Substitutions in a minibinder against an AraC family regulator

The surface covered by the binder was a largely helical face of an AraC family transcriptional regulator from Cohnella rhizosphaerae, rich in aliphatic and aromatic side chains. The binder, a 70-residue miniprotein, lay against it with two helices. All structures came from modelling, and the effects on binding were computed rather than measured.

Target sequence, possibly one domain of the protein: MLSYVHEHYRNEISLYDLADYLNLSRNYVSTLFKNAVGRNFKDYVGEYRFRQACALIQDNPDLKLKEVADQVGCNTEILTRLFTRHAGMLPSDYQQMCKKKEKADD

Starting binder: NSSMEKAIIELIEFLVSQLPEMSSEERRPLKKFLRILIKRLIKVVKENGGPESDIETLESLLEEVNRDDN

This is the structural model for those sequences.
Amino acid sequence: MLSYVHEHYRNEISLYDLADYLNLSRNYVSTLFKNAVGRNFKDYVGEYRFRQACALIQDNPDLKLKEVADQVGCNTEILTRLFTRHAGMLPSDYQQMCKKKEKADD
Amino acid sequence: NSSMEKAIIELIEFLVSQLPEMSSEERRPLKKFLRILIKRLIKVVKENGGPESDIETLESLLEEVNRDDN
């Protein structure tokens, strides 16, 4: 269920594709989303991917970052941008923090 | 087309699944956006002769989105 959603929405949908399919103007849909949510759709979905990547790394600190990126529906370049934007650090830095934290808790 | 329809439904399912994890202040505007999208998508699926199962899924999602605002 989650992997089906993860694969399909990752590869097939921008907000403009959604607008076009619904026979709505692209401006209308993007403005509607921004007015309702307070930020653009790409940033909102990116934050979701970032949160999922954080959870994956916390649960599996030894995962390769390429595998983390694949599981949240992006590549390593996008993963790096998500972590720089939302956490102010590299994904590798975050991963090292999770490994260090896990050892301290043991 | 059927491929795009399913992809859009999955996106909506994903957004609806996020609602319980949000604060009330974040949830309300996303629900407003989702209501507009789901209602419009139901019309489009019906006009395109799409499967009843997709309409039923969308109606269930719309009901879920409406539950907390009323």

At the start, the binder's first helix ran from target Y21 past I13 and F41 to Y44 and Y48. Its second helix covered target L22, L32, F33, A36 and V37. Each mutant was compared with the parent sequence, meaning the best design up to that point.

Changing M to K at position 4, E to L at 10, L to E at 11 and F to Y at 33 was predicted to impair binding. In the parent sequence, binder M4 lay on target Y21, binder L11 on target F41, and binder F33 on target L32 and F33. The mutant could not be placed reliably. Charges at the first two sites may have been costly, though no substitution was isolated.

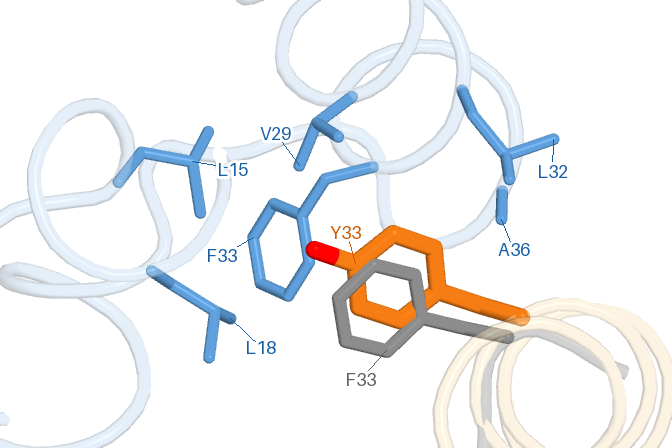
F to Y at position 33 near target L32 and F33, with the old side chain in gray, the new one in orange and target residues in blue. Only one of the repeated predictions is pictured each time, with dashes for its possible hydrogen bonds; the discussion ignores those that don't recur across predictions.

E to M at position 10 was predicted to be neutral. The glutamate had only grazed target V5 and Y9, so there was little contact to lose. The methionine's position was uncertain, and the parent sequence stayed.

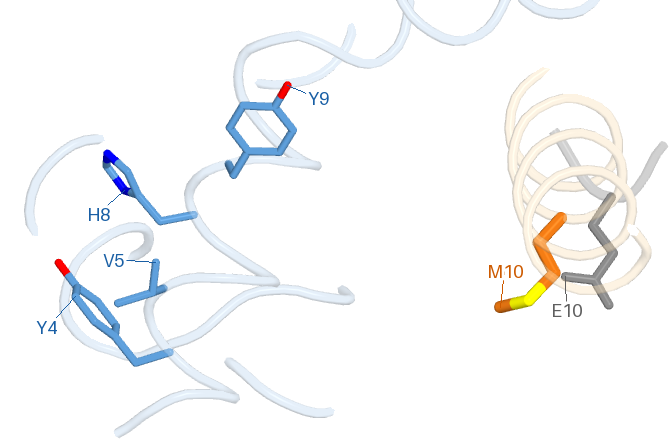
E to M at position 10, with target Y4, V5, H8 and Y9.

The combination of L to Q at position 11, F to K at 14, L to K at 30 and L to H at 41 was expected to reduce affinity. The original residues had covered target F41, Y48, V37 and the Y21/L22 pair, respectively. No dependable arrangement emerged, plausibly because polar groups now faced hydrophobic surface along both helices.

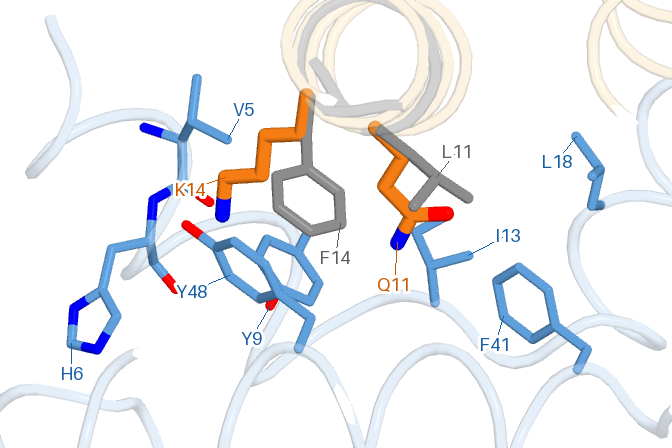
L to Q at position 11 and F to K at 14, laid onto the earlier pose beside target L18, F41 and Y48.

With Q to D at position 18, predicted binding was essentially unchanged. The glutamine had rested on target Y48, whereas the aspartate hydrogen-bonded to target Y44. One contact apparently compensated for the other, and the substitution was not kept.

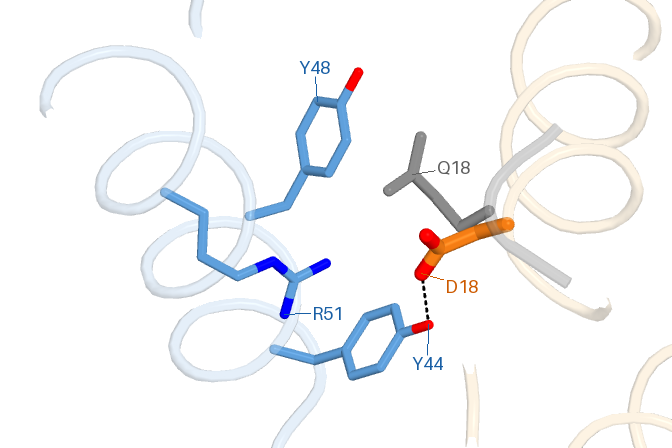
Q to D at position 18, with target Y44, Y48 and R51.

E to S at position 10 was predicted to improve binding. The serine only brushed target S3, Y4 and E7, but binder L11 gained packing on target L18, and binder Q18 gained a hydrogen bond to target Y44. Since methionine had brought no gain, a shorter side chain may have mattered more than loss of charge, letting the helix settle. This mutant became the parent sequence.

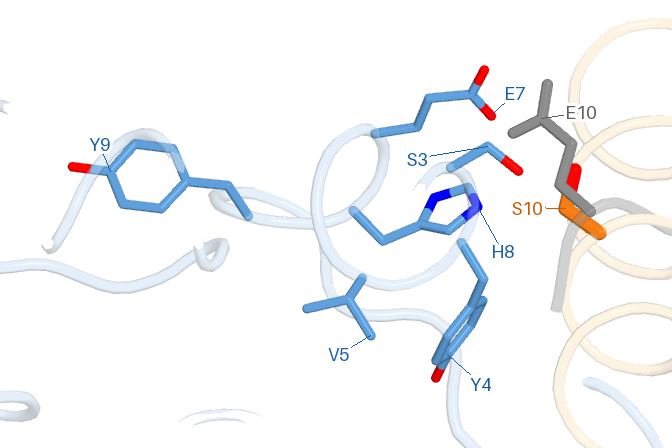
E to S at position 10, with target S3, Y4 and E7.

A mutant with L to M at position 11, F to Y at 14, R to W at 40 and L to V at 41 was predicted to weaken binding greatly. Binder L11 and F14 had been seated among the target's aromatics, and binder L41 against target Y21 and L22. Binder R40 had hydrogen-bonded to the backbone of target L22 and N23, an arrangement tryptophan would struggle to copy. Without a trustworthy model of the mutant, the cause remained open.

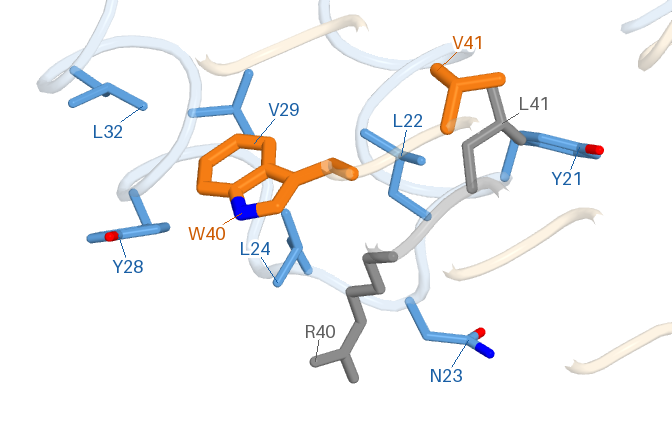
R to W at position 40 and L to V at 41, with target Y21, L22, N23 and L24.

Q to Y at position 18 was predicted to be deleterious. The glutamine had hydrogen-bonded to target Y44 while lying against Y44 and Y48, and the mutant's placement was unresolved. Given the earlier tolerance of aspartate, this site probably suited a modest polar group better than a bulky ring.

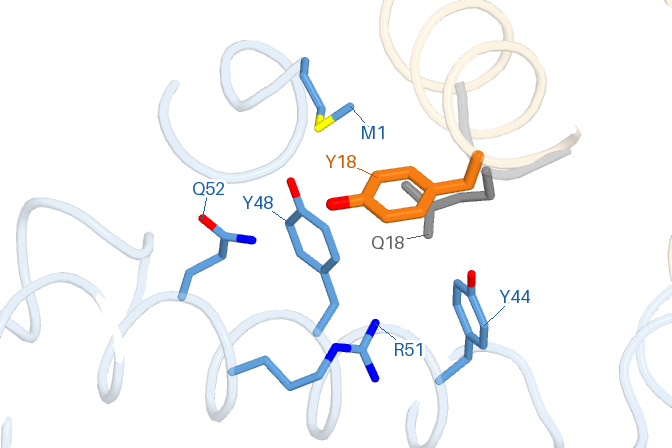
Q to Y at position 18, laid onto the earlier pose beside target Y44 and Y48.

Substituting S to G at position 10, L to Y at 11, F to Y at 14 and L to Y at 30 was expected to reduce affinity sharply. Binder L11 had fitted against target Y4, L18 and F41, and binder F14 against target Y4, Y44 and Y48, while positions 10 and 30 made little contact. The complex could not be modelled with confidence. The tyrosines may have crowded the interface, and glycine may have loosened the helix.

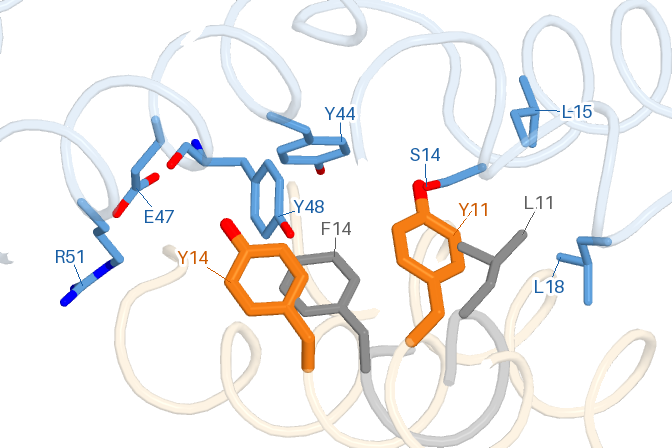
L to Y at position 11 and F to Y at 14, with target L18, Y44 and Y48.

Together, M to F at position 22, P to L at 29 and F to L at 33 were predicted to strengthen binding greatly. In the binder's loop, F22 packed against target V37 and Y44, which the methionine had hardly reached. Binder L29 retained the contact with target A36, and binder L33 stayed on target L32 and F33 while giving up V29. Elsewhere, binder S10 gained hydrogen bonds to target S3 and the Y4 backbone, and binder L15 reached target F41. The ring may have filled a hydrophobic gap, and removing proline may have steadied the helix, but their contributions were not separated. All three were carried forward.

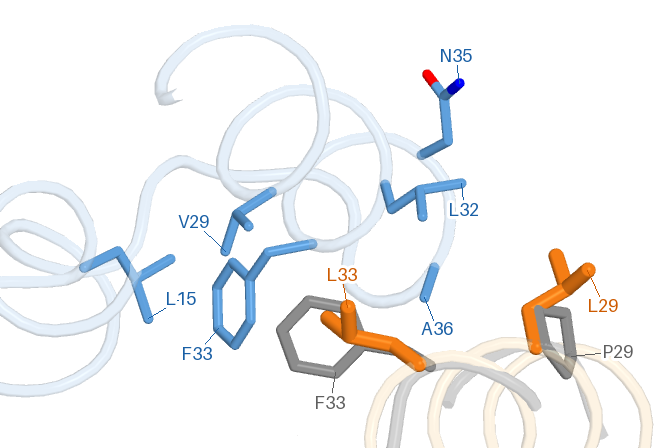
F to L at position 33 and P to L at 29, with target L32, F33 and A36.

A mutant combining L to M at position 11, L to M at 30 and L to A at 37 was predicted to impair binding. Both methionines touched more of the target, with M11 adding target S14 and M30 adding target F33 and A36. However, A37 gave up the leucine's packing on target L18, L22 and V29, and binder S10 lost its hydrogen bonds. The wider reach seemingly did not make up for these losses.

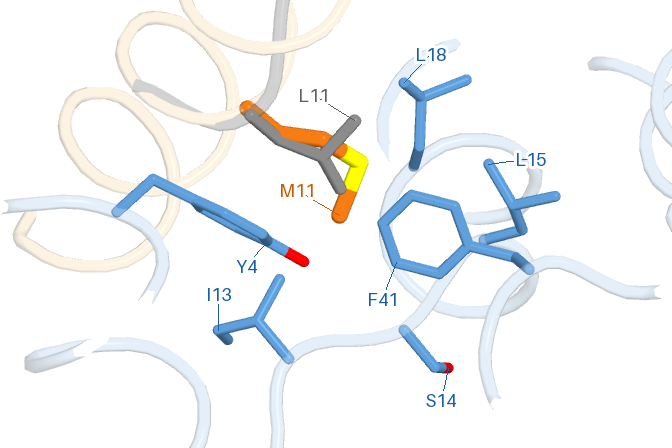
L to M at position 11, with target I13, S14, L18 and F41.

A large drop in affinity was expected from A to E at position 7, E to L at 21, R to G at 40 and V to A at 44. Binder E7 gained a hydrogen bond to target N11, and position 21 remained peripheral. Binder G40 lost the arginine's bond to the target L22 backbone, and binder A44 scarcely reached target Y21. Uncovering this patch, perhaps with some loss of helix stability, was a likely cause.

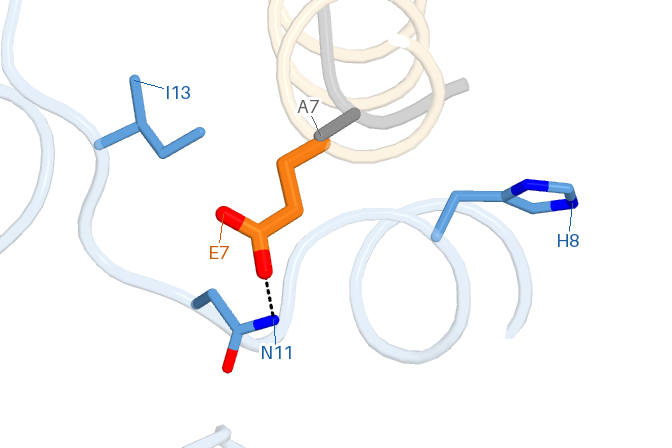
A to E at position 7, with target H8, N11 and I13.

F to M at position 14, I to V at 36, L to F at 37 and R to K at 40 were jointly predicted to be strongly deleterious. Binder M14 kept target Y44 and Y48 but lost L2, Y4 and V5. The other three new residues each packed on target L24, yet the lysine did not reproduce the arginine's bond to the target L22 backbone. Similar chemistry was apparently a poor substitute for the shapes of phenylalanine and arginine.

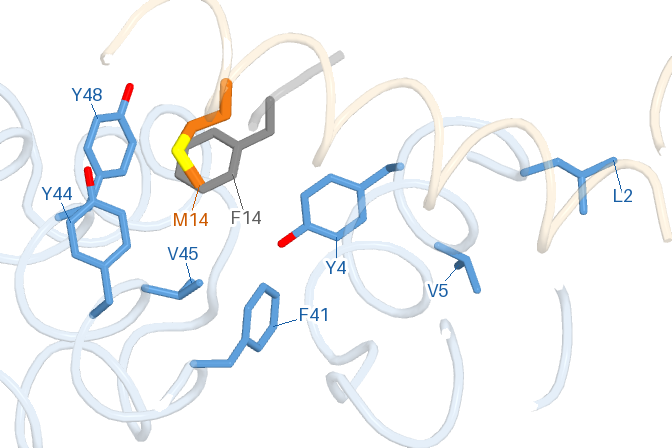
F to M at position 14, with target L2, Y4, V5, Y44 and Y48.

E to N at position 5 was predicted to leave binding about the same. Unlike the glutamate, the asparagine hydrogen-bonded to and leaned on target Y21, and the backbone of binder N1 also bonded to that tyrosine. Binder L37 meanwhile lost contact with target L22 and V29, and binder S17 with target L2, possibly cancelling the gain. The parent sequence was retained.

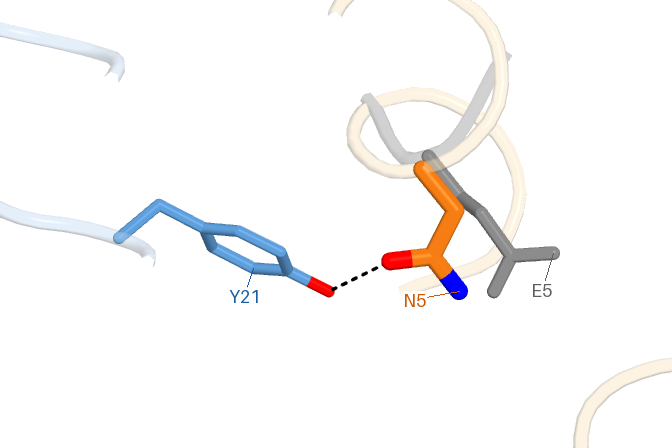
E to N at position 5, with target Y21.

Changing M to S at position 4, L to H at 11 and R to A at 40 was predicted to impair binding severely. These substitutions removed a hydrophobic partner of target Y21, put a polar ring where leucine had met target I13, L18 and F41, and eliminated the side chain bonded to the target L22 backbone. Any of these could have mattered, and no convincing complex was obtained.

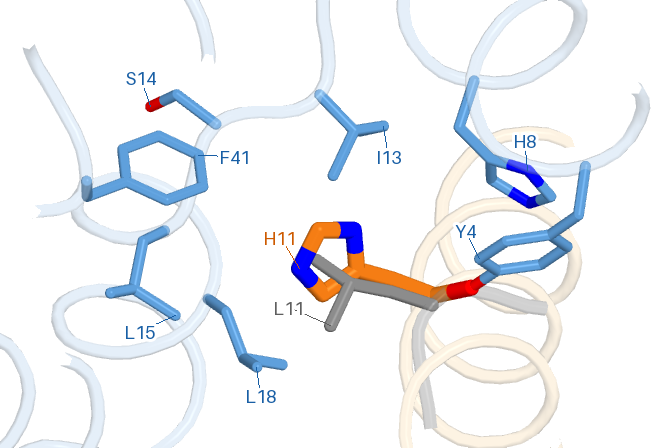
L to H at position 11, with target I13, L18 and F41.

For F to V at position 14, E to A at 26 and L to G at 41, the prediction was much weaker binding. Binder F14 had spanned target L2, Y4, V5, Y44 and Y48, binder E26 had touched target A36, and binder L41 had covered target Y21 and L22. The mutant's orientation was uncertain, but the shorter side chains presumably left much of this surface bare.

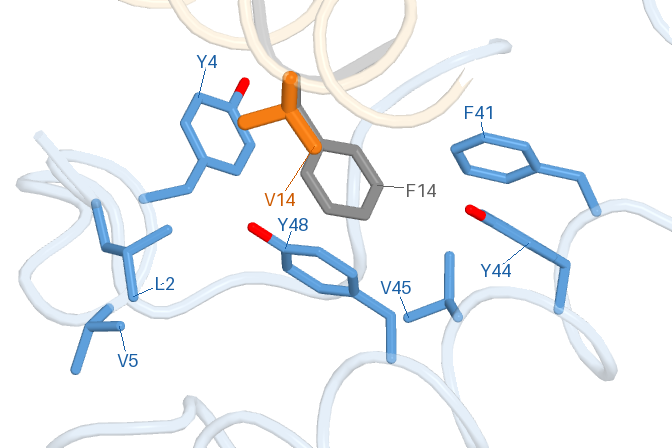
F to V at position 14, with target Y4, V5, Y44 and Y48.

The set of N to S at position 1, E to N at 5, I to A at 8 and E to N at 26 was expected to enhance affinity. Target Y21 formed hydrogen bonds with the binder's S1 backbone, N5 and N48, while binder N26 stayed against target A36. Binder A8 gave up most of the isoleucine's contact with target I13, L18 and Y21, perhaps making room for the polar groups around the tyrosine. The substitution at position 5 had been neutral alone, so the gain seemed to require at least one of the others. This mutant became the parent sequence.

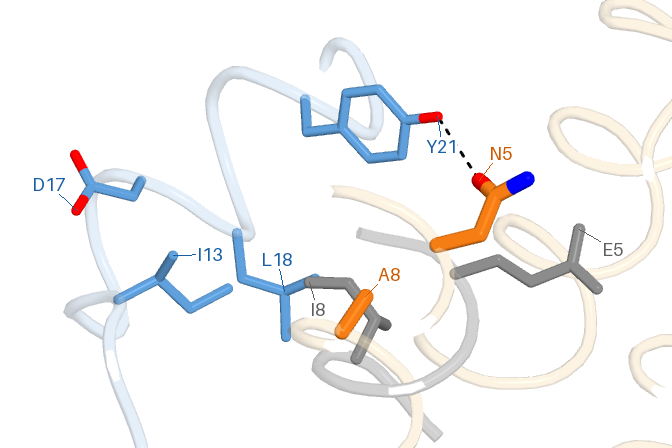
I to A at position 8 and E to N at 5, with target I13, L18 and Y21.

L to V at position 11, F to L at 14 and L to V at 37 were together predicted to weaken binding. Of the earlier contacts, binder V11 kept only target F41, binder L14 only target V45 and Y48, and binder V37 only target L22. The binder shifted, and its Q18 lost hold of target Y44. Although still hydrophobic, the smaller side chains were probably too short to fill these sites, and they were not kept.

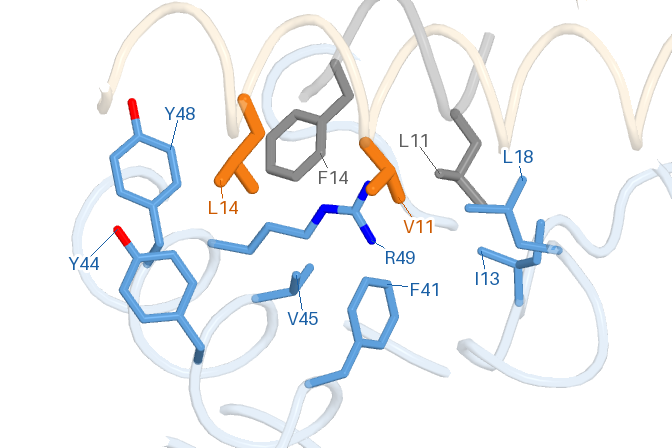
F to L at position 14 and L to V at 11, with target I13, L18, F41, V45 and Y48.

The best design overall carried S1, N5, A8, S10, F22, N26, L29 and L33. It had a confidently modelled interface and was predicted to bind far better than the starting binder.

Final binder: SSSMNKAAISLIEFLVSQLPEFSSENRRLLKKLLRILIKRLIKVVKENGGPESDIETLESLLEEVNRDDN

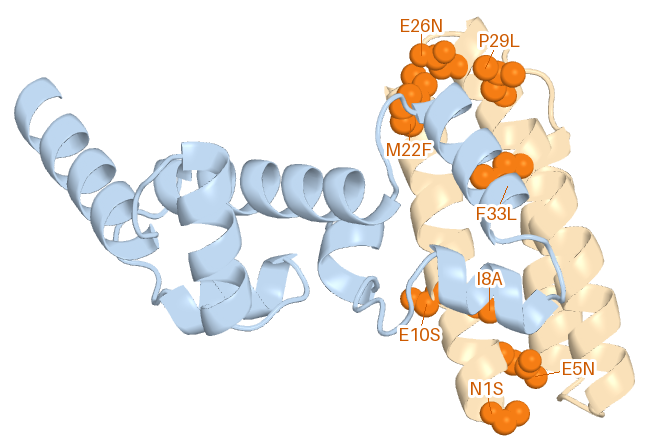
The final complex, with the target in pale blue, the binder in pale orange and side chains that differ from the start as orange spheres.

For this target, the predictions favored well-fitted hydrophobic side chains at the center: binder L11 on target I13, L18 and F41, binder F14 among target V5, Y9, Y44, V45 and Y48, and binder L37 and L41 over target L18, Y21 and L22. Binder F22 on target V37 and Y44 was favored as a set with binder L29 and L33 along target L32, F33 and A36. Around the edge, the preferred features were arginine at binder position 40 for the target's L22 and N23 backbone, serine at 10, a modest polar residue at 18, and hydrogen-bonding partners for target Y21 alongside alanine at 8.

The predictions argued against tyrosine at binder position 18, against replacing R40, and against shrinking the central side chains or making them polar, even when new contacts appeared elsewhere. Only positions 5, 10 and 18 were varied alone, so the other preferences rested on combined substitutions and were less certain.